Case Study: A Three-Helix Minibinder against the Transcriptional Regulator BetI

The target is the transcriptional regulator BetI from Enterobacterales, shown here as a sequence that may be only one domain of the protein.

Target sequence: MNTPQHIQGLREQKKRLTRQQLSNTRHRTVYSAWFDNVTIADIAAAAGVSKMTVFNYFPRKEELYFDRIDEVHQLLRQAFDRHSGLVPVAVLEALAEELMSQQHPLVRMDRRVAAFWQGVEASPSLQAYALEQFALLTQALSAMLASRLQRPAYDPLAQLIASIVLNGWRIAYGDALRLQQEQPADVVRERFLAHLERGFHAARAAAQDTPYA

Starting binder, a minibinder of 94 residues: DRRRIARLVMRILNMISEIGRAIPRVKDGSGGRELRRRFERLVGDFPDFLDEAQDDDDDTDEREDRFRKLLEEFEDFFDEVEESRERYRRRRRR

Computed backbone of the complex, before any changes:
């Protein structure tokens, strides 16, 4: 009942301003760099929440985009817990097989997963954030490998093996991202899995004749 | 909750960006002009959607569901755009 004409006029003005912002987003230049041009305030307005509410949950704008990083860390941790009898590289191979049976985004390159990563490629700030997070994930995996053998987290062998596995996965994923634009899904999946296996093979070779074998 | 709504908004904006990049690659003879017109309608309706979603006072679950349904609509449209590109590529390979 308390919606005076003045308040309704302010809602209509806000609605017109929001339309103008969305129209500007449709310009070709804005499409190519949309993330870097959208503010926390814009996101808060669109979500119908205060700017402070968004900031309290997502201190960096990139965290709104990369909202599953903790889940990736947890997947790695849980794999080492479940496979206490396997050598470290085999744990990661078992995880990859489990993710494949679930058709998990980490081992899948459909159009919507591709759209996510294309958004990253279009944004310098998201690219920088992704590199930072990849380095942190590599450090975390290295620590998990070393901890399993009661070795220091900085063990160069653990770092090397973690780097090989994660970079092999990243490279397979990048190839799939390019290929999915031109090839059917089954071809993309076959190529992804072949490259992923090559990375695991390299990691097994790096572990050979070390405590990680 | 409010964290999930903000994330849904981010995903919707990303889908809008990806559709905008994909539509010019669909030929007019493959429905590209029609897809562009529908895209402009979907984007143009977004401000009205935001107004209506904000009028749901304390029911965060209903608001979240509205944003999720909108995301699904953009995702389905994106799939349609990409399928139109694939059909054109298949016909040229014949």
């Amino acid at each position: 009942m308390n919606t005076p004409q003045h308040i309704q006029g302010l809602r209509e003005q806000k609605k017109r301003l929001t339309r103008q912002q969305l129209s500007n987003t449709r310009h070709r230049t804005v499409y190519s760099a949309w993330f870097d041009n959208v503010t926390i305030a814009d996101i808060a307005a669109a979500a119908g929440v205060s700017k402070m509410t968004v900031f309290n949950y997502f201190p960096r704008k990139e965290e709104l985009y990369f909202d599953r990083i903790d889940e990736v860390h947890q997947l790695l941790r849980q794999a080492f817990d479940r496979h206490s009898g396997l050598v470290p590289v085999a744990v990661l191979e078992a995880l990859a097989e489990e993710l494949m049976s679930q058709q998990h985004p980490l081992v899948r390159m459909d159009r919507r997963v591709a759209a996510f990563w294309q958004g990253v490629e279009a944004s310098p700030s998201l690219q920088a954030y992704a590199l930072e997070q990849f380095a942190l994930l590599t450090q975390a995996l290295s620590a998990m490998l070393a901890s399993r053998l009661q070795r220091p987290a900085y063990d160069p062998l653990a770092q090397l093996i973690a780097s090989i596995v994660l970079n092999g996965w990243r490279i397979a994923y990048g190839d799939a991202l390019r290929l999915q634009q031109e090839q059917p899904a089954d071809v993309v999946r076959e190529r992804f899995l072949a490259h992923l296996e090559r990375g695991f093979h390299a990691a097994r070779a790096a572990a050979q004749d070390t405590p990680y074998a | 909750d409010r964290r999930r709504i903000a994330r849904l908004v981010m995903r919707i904006l990303n889908m809008i960006s990806e559709i905008g990049r994909a539509i010019p690659r669909v030929k007019d003879g493959s429905g590209g002009r029609e897809l562009r017109r529908r895209f402009e309608r979907l984007v143009g309706d977004f401000p009205d959607f935001l107004d209506e979603a904000q009028d749901d006072d304390d029911d965060t679950d209903e608001r979240e569901d509205r944003f999720r349904k909108l995301l699904e609509e953009f995702e389905d449209f994106f799939d349609e755009v990409e399928e139109s590109r694939e059909r054109y590529r298949r016909r040229r390979r014949r």

Structures and binding outcomes alike are computed, not measured: each variant is judged from a predicted model of the complex and the confidence placed in its interface.

The starting design serves as the first baseline, and round one makes a single swap in the binder's second helix, p.Phe49Leu. Scored against the baseline, the variant is predicted to bind better, and it becomes the new baseline. Neither the old phenylalanine nor the new leucine has a steady contact with the target, so any benefit must be indirect. Leucine is smaller than phenylalanine but still hydrophobic, which may suit the binder's own packing. Elsewhere, binder Gln54 and Arg63 gain hydrogen bonds to the target's backbone at Ala46 and Gly48, while binder Glu83 loses its salt bridge with target Arg111. The contacts alone do not settle the reason.

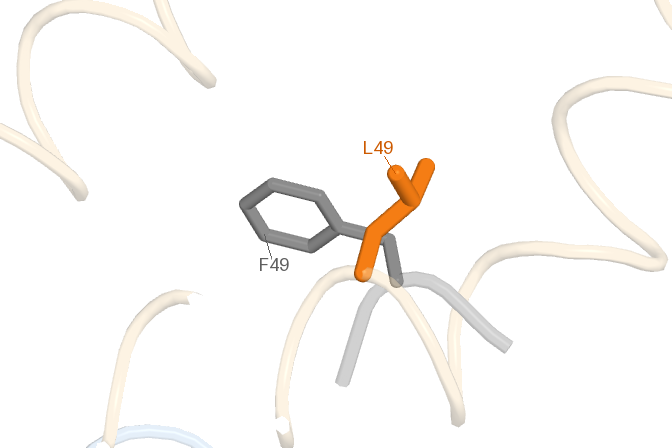
Close-up of p.Phe49Leu, with the old side chain in gray and the new one in orange; no target residue, which would be blue, is close enough to be drawn. The close-ups each come from a single predicted structure, whose polar contacts are dashed; the text goes by what most predictions agree on, which may be fewer bonds.

The next round pairs two swaps in the binder's third helix, p.Phe67Leu and p.Glu83Ala. If we introduce them together, what the model shows is much looser binding, and the baseline stands. Before the change, binder Phe67 rests against target Ala47, and binder Glu83 only grazes target Arg111. Afterwards the model no longer places either residue dependably against the target. Leucine offers less surface than phenylalanine, and alanine gives up a negative charge near an arginine; either loss may matter, but the pair cannot be separated here.

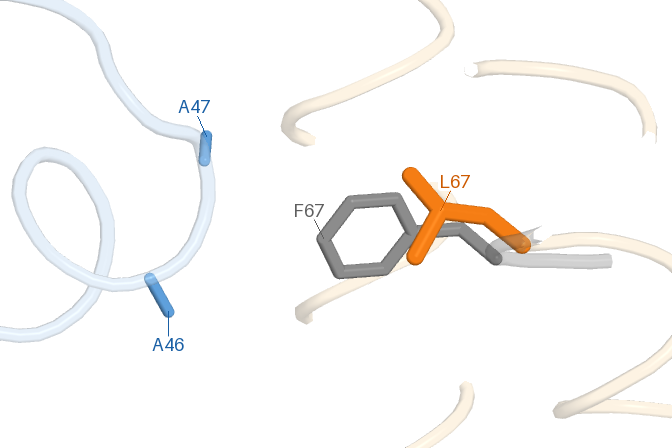
Close-up of p.Phe67Leu, with target residues Ala46 and Ala47.

Round three turns to the first helix with p.Ala6Ile. Given this swap, the model expects improved binding, and the isoleucine is carried forward. The old alanine makes only fleeting contact with target Ile43, Ala47, Val54, Phe58 and Leu64. The isoleucine packs firmly against target Val49, Val54 and Phe58. This patch is hydrophobic, and the likely reason for the gain is simply that a larger greasy side chain covers more of it than a methyl group can. The gain comes despite some lost packing nearby, including binder Arg7 against target Leu64.

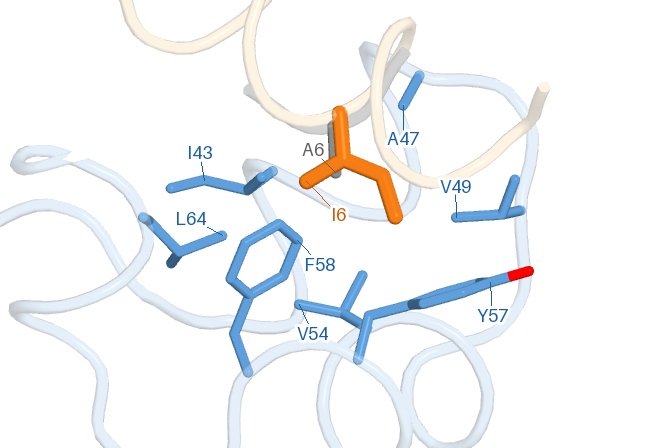
Close-up of p.Ala6Ile, with target residues Ile43, Ala47, Val49, Val54, Tyr57, Phe58 and Leu64.

Round four joins p.Ser17Arg, in the first helix, to p.Phe39Leu, in the second. The double variant is one to drop: it is predicted to bind the target far worse, and the baseline is kept. Both the serine and the arginine at position 17 pack against target Trp34, while position 39 goes from a faint touch on target Thr25 to no steady contact. A new salt bridge forms between binder Glu82 and target Arg111, but binder Gln54 and Phe67 lose their packing on target Ala47. Arginine is much bulkier than serine and may be hard to accommodate, though the leucine could equally share the blame.

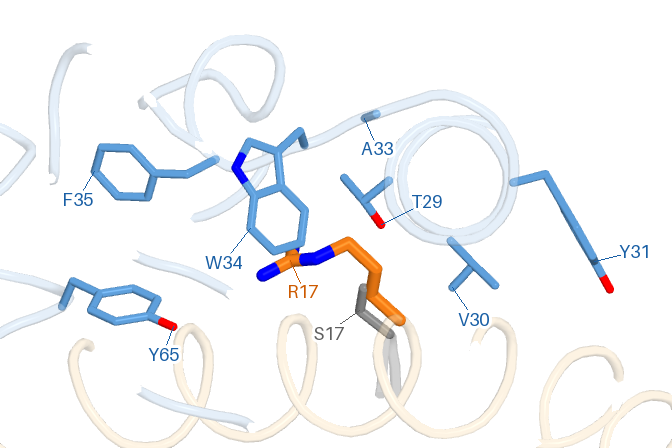
Close-up of p.Ser17Arg, with target residues Thr29, Val30, Tyr31, Ala33, Trp34, Phe35 and Tyr65.

Round five tests p.Glu40Tyr in the second helix. Against the baseline, the entry is predicted to bring no real change, so the glutamate stays. Binder Glu40 barely reaches target Arg26, and the tyrosine has no steady contact at all. Tyrosine removes a negative charge opposite an arginine, but so weak a contact probably had little to lose.

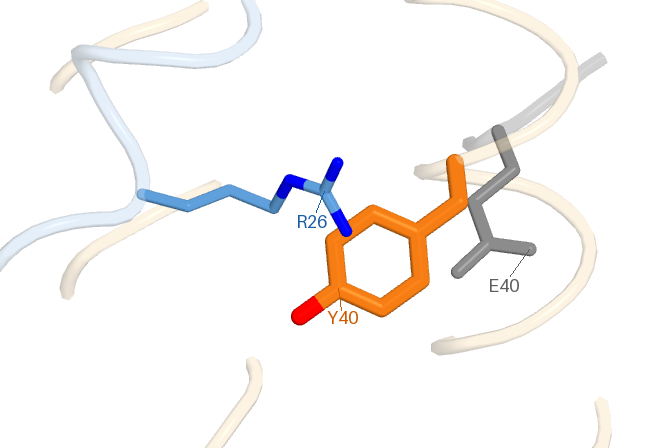
Close-up of p.Glu40Tyr, with target residue Arg26.

Round six makes a conservative swap in the first helix, p.Ile5Val. Scored against the baseline, its predicted binding is judged equivalent, and it is not carried forward. Isoleucine and valine both pack on target Ala47. The two side chains differ by a single carbon and are equally hydrophobic, which probably explains why the model hardly distinguishes them.

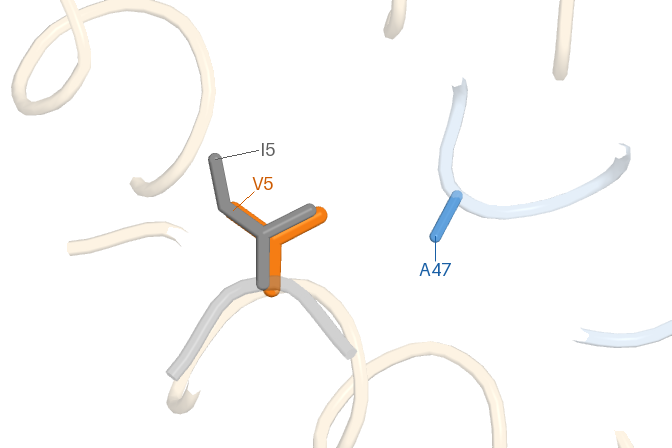
Close-up of p.Ile5Val, with target residue Ala47.

Round seven makes two swaps on the first helix, p.Asn14Phe and p.Ser17Asn. If we introduce both, what we see in the model is tighter binding, and the pair enters the baseline together. The old Asn14 hydrogen-bonds with target Trp34 and Tyr65 and packs on them. Phe14 gives up those hydrogen bonds but keeps the packing and extends it to target Ala115 and Phe116. At position 17, asparagine keeps the contact with target Trp34 and adds a hydrogen bond to the backbone of target Tyr31. A plausible reason for the gain is the wider aromatic and hydrophobic contact made by Phe14, but the two swaps arrive together and neither can claim the credit alone.

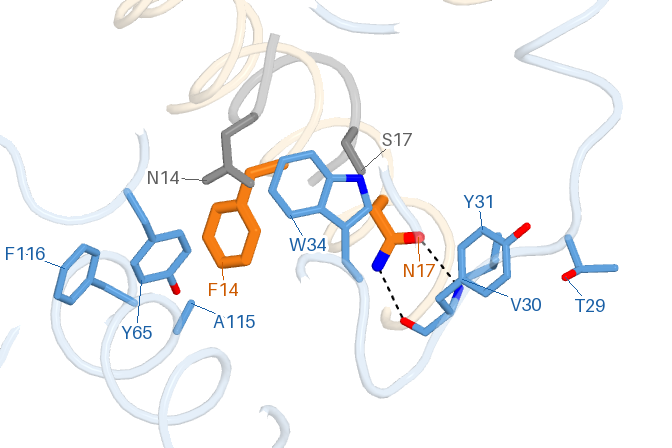
Close-up of p.Asn14Phe and p.Ser17Asn, with target residues Thr29, Val30, Tyr31, Trp34, Tyr65, Ala115 and Phe116.

Round eight combines p.Asp56Asn, in a binder loop, with p.Phe78Val, in the third helix. Given these swaps, the model expects diminished binding, and the baseline is unchanged. Position 56 has no steady target contact in either form. Binder Phe78, by contrast, packs on target Arg111, Arg112 and Ala115, and the valine holds none of these. Valine is much smaller than phenylalanine, so lost contact area is the likelier cause, although the loop swap has not been tested separately.

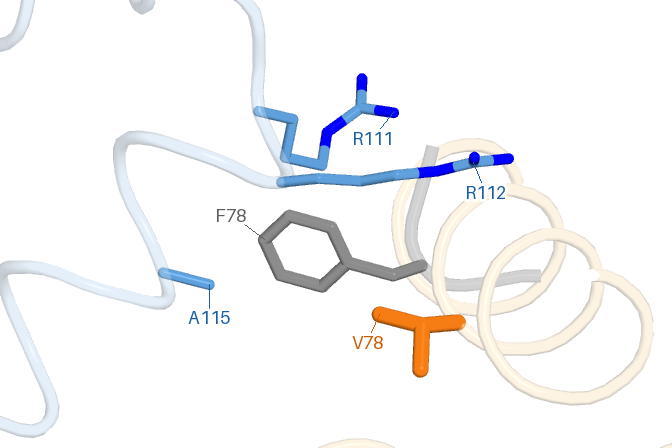
Close-up of p.Phe78Val, with target residues Arg111, Arg112 and Ala115.

Round nine places a polar residue in the second helix with p.Phe46Asn. This variant is another to leave aside, since it is predicted to bind the target worse. Binder Phe46 only brushes target Arg26, and the asparagine has no steady contact. Elsewhere, binder Asp76 loses its salt bridge with target Arg112, while binder Arg11 gains one with target Asp67. So slight a direct contact does not explain the decline; trading a large hydrophobic side chain for a small polar one may disturb the binder itself.

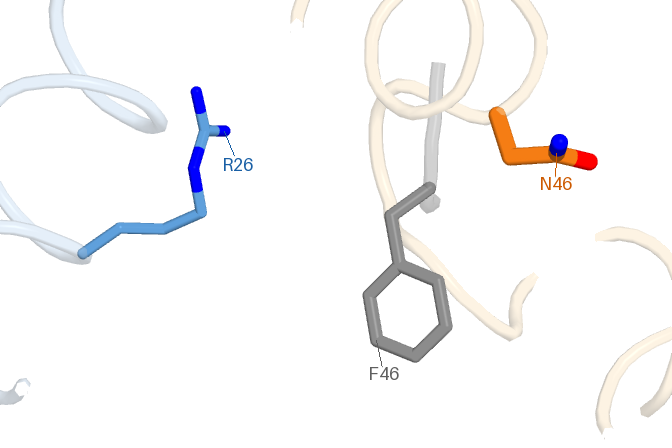
Close-up of p.Phe46Asn, with target residue Arg26.

Round ten is p.Pro24Ala, near the end of the first helix. Entered against the baseline, it is predicted to leave binding unchanged, and the proline remains. Neither residue has a steady contact with the target, and no other contact shifts. With nothing at the interface altered, an even result is unsurprising.

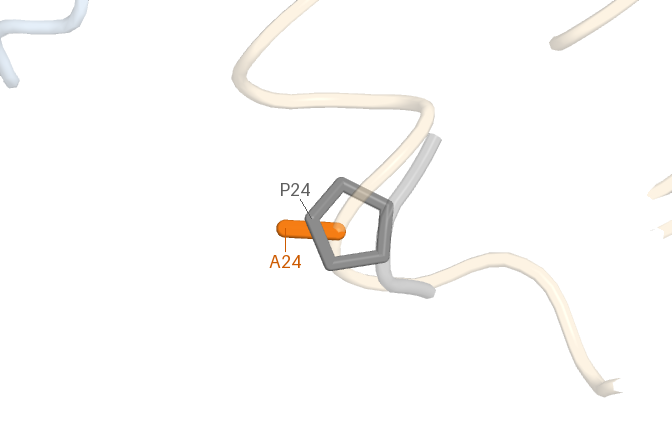
Close-up of p.Pro24Ala; no target residue is close enough to be drawn.

Round eleven brings together p.Pro47Ile, in the second helix, and p.Glu83Leu, in the third. Scored against the baseline, the pair is predicted to bind far worse, and neither swap is kept. On contacts alone, position 47 looks richer: proline packs on target Arg19, while isoleucine also reaches Leu22 and Ser23. Binder Glu83, which had grazed target Arg111, becomes a leucine with no steady contact, and binder Arg89 loses its hydrogen bond to the backbone of target Gln181. Removing a negative charge beside target Arg111 may contribute, but the contacts do not account for so large a fall.

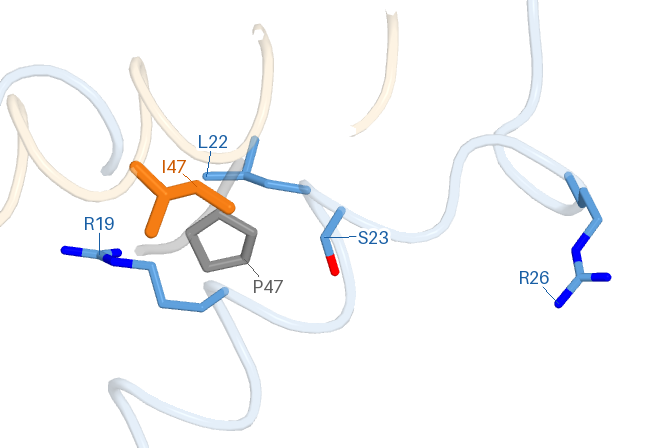
Close-up of p.Pro47Ile, with target residues Arg19, Leu22, Ser23 and Arg26.

Round twelve exchanges one basic residue for another in the first helix, p.Arg7Lys. If we introduce it, the model shows steady binding, and the arginine is retained. Both residues pack on target Phe58 and Asp67, though lysine loses arginine's hydrogen bond to the backbone of Asp67. Lysine keeps the positive charge beside an acidic residue, which may be enough to hold the balance.

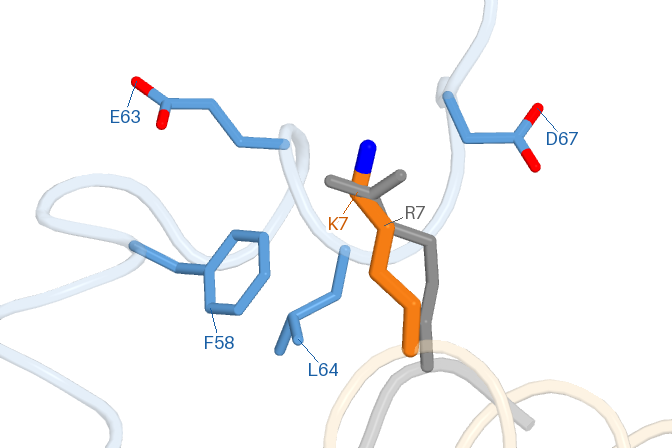
Close-up of p.Arg7Lys, with target residues Phe58, Glu63, Leu64 and Asp67.

Round thirteen sets two phenylalanines in the first helix, p.Ile6Phe and p.Asn17Phe. Given this pair, the model expects greatly diminished binding, and the baseline stays put. Phe6 keeps all of isoleucine's contacts, with target Val49, Val54, Tyr57 and Phe58, and adds Ala47 and Thr53. Phe17 still packs on target Trp34 but loses the hydrogen bond that Asn17 made to the backbone of Tyr31. The loss of that polar contact is one possible reason; whether the larger residue at position 6 also does harm cannot be told from the pair.

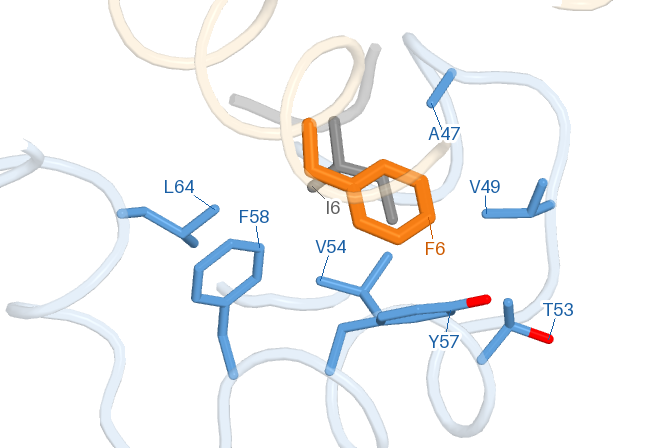
Close-up of p.Ile6Phe, with target residues Ala47, Val49, Thr53, Val54, Tyr57, Phe58 and Leu64.

Round fourteen returns to p.Ile5Val, now on the updated baseline. The variant shows no gain and no loss in predicted binding, so isoleucine stays. In this version of the complex, neither residue has a steady target contact. As before, the two side chains are close in size and character, and the model treats them as interchangeable.

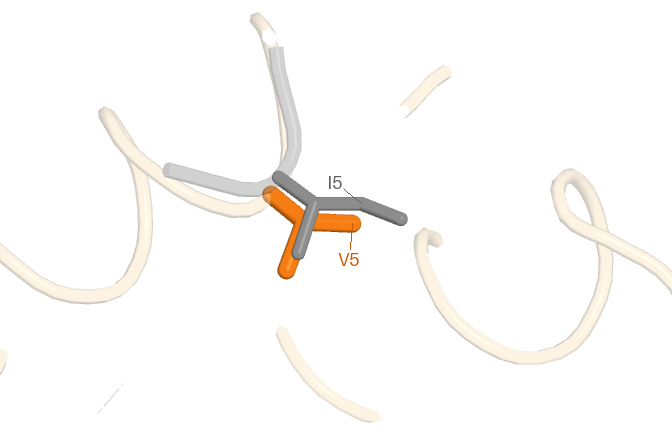
Close-up of p.Ile5Val on the updated baseline; no target residue is close enough to be drawn.

Round fifteen pairs p.Phe14Ala, in the first helix, with p.Asp79Val, in the third. Measured against the baseline, the entry is a predicted regression, and both original residues remain. Phe14 packs on target Trp34, Tyr65, Ala115 and Phe116; the alanine keeps only Trp34. Binder Asp79 has a salt bridge with target Arg112, and the uncharged valine has no steady contact. Lost aromatic surface and a lost charge pair are both reasonable explanations, and the round does not separate them.

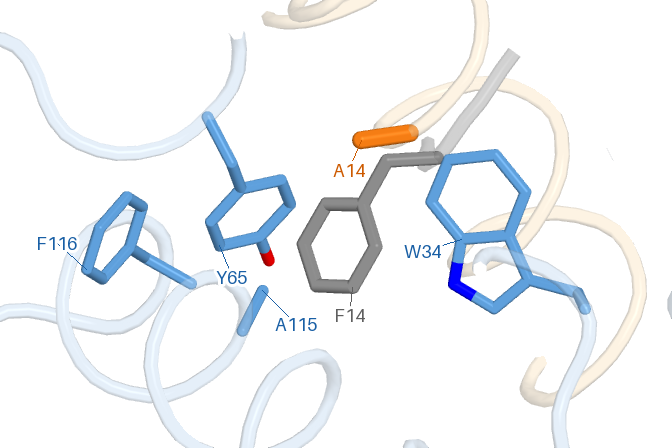
Close-up of p.Phe14Ala, with target residues Trp34, Tyr65, Ala115 and Phe116.

Round sixteen makes one swap late in the first helix, p.Arg21Pro. Scored against the baseline, its predicted binding is judged far worse, and the arginine is kept. Binder Arg21 packs on target Val30 and Ser32, whereas the proline has only a passing touch on Thr29. The disturbance spreads: binder Asn17 loses its hydrogen bond to the backbone of target Tyr31, and binder Asp76 loses its salt bridge with target Arg112. Proline fits poorly within helices, which may explain why the effect reaches beyond one side chain.

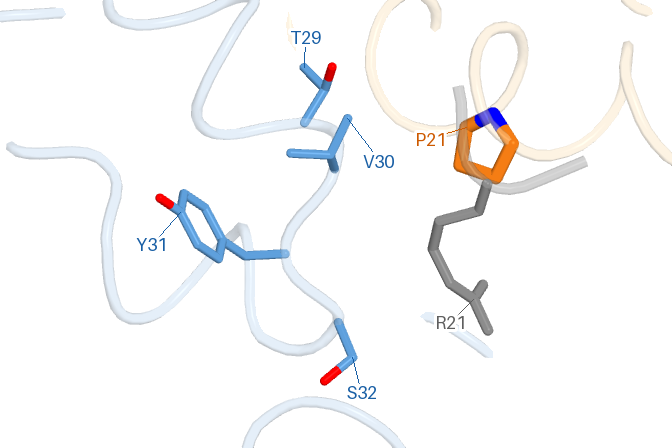
Close-up of p.Arg21Pro, with target residues Thr29, Val30, Tyr31 and Ser32.

Round seventeen alters two acidic residues in the third helix, p.Glu82Lys and p.Glu86Phe. If we introduce them, the model shows steady binding overall, and the baseline is left as it is. Position 82 packs on target Arg111 as either glutamate or lysine. At position 86, phenylalanine gives up the salt bridge with Arg111 but packs on Arg111, Gln181 and Glu182. Binder Glu83 now forms a salt bridge with Arg111, which may help offset the charge lost at its neighbors.

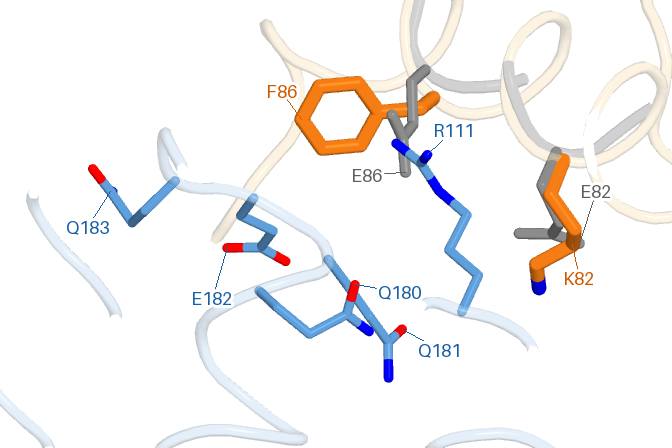
Close-up of p.Glu86Phe and p.Glu82Lys, with target residues Arg111, Gln180, Gln181, Glu182 and Gln183.

With the last round done, the best design is the one that carries p.Phe49Leu, p.Ala6Ile, p.Asn14Phe and p.Ser17Asn. It is predicted to bind far better than the starting design, through an interface the model places with confidence.

Final binder sequence: DRRRIIRLVMRILFMINEIGRAIPRVKDGSGGRELRRRFERLVGDFPDLLDEAQDDDDDTDEREDRFRKLLEEFEDFFDEVEESRERYRRRRRR

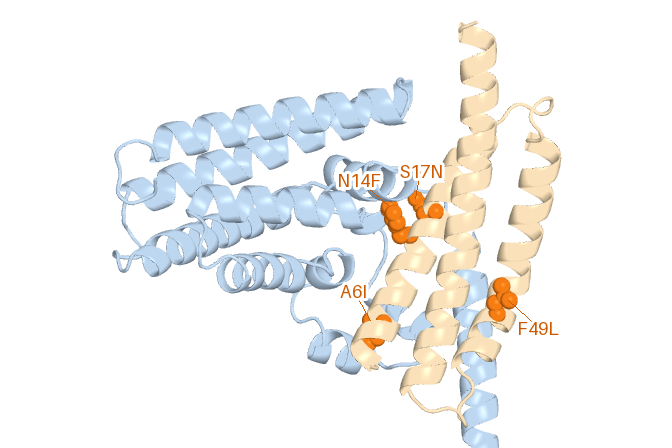
The whole final complex, with the target in pale blue, the binder in pale orange, and the side chains that differ from the start as orange spheres.

What this target wants from a binder, as far as the predictions go, is a first helix that is hydrophobic where it meets hydrophobic residues and polar where it meets backbone. Position 6 favors a mid-sized greasy side chain against target Val49, Val54, Tyr57 and Phe58: isoleucine improves on alanine, while phenylalanine fares badly in a pair that leaves its own effect uncertain. Position 14 appears to favor a broad aromatic residue against target Trp34, Tyr65, Ala115 and Phe116, though every test there came with a second swap. Position 17 seems best served by a compact polar residue such as asparagine, which reaches the backbone of target Tyr31; arginine and phenylalanine both appear in much weaker pairs. Position 7 accepts either arginine or lysine beside target Asp67, and position 5 accepts isoleucine or valine.

The third helix faces target Arg111 and Arg112, so acidic residues suit it, notably Glu75, Asp76 and Asp79, with Phe78 adding hydrophobic contact. This charge pattern has some slack, since changing Glu82 and Glu86 together costs nothing in the model. Losing Glu83 coincides with large declines twice, each time alongside another swap, so caution there is sensible but unproven.

The predictions also favor leaving Arg21 in place and keeping proline out of that position, and keeping Phe46 hydrophobic even though it hardly meets the target. Finally, contacts are an incomplete guide: leucine at position 49 helps without a steady contact, and isoleucine at position 47 gains contacts in a pair that does far worse.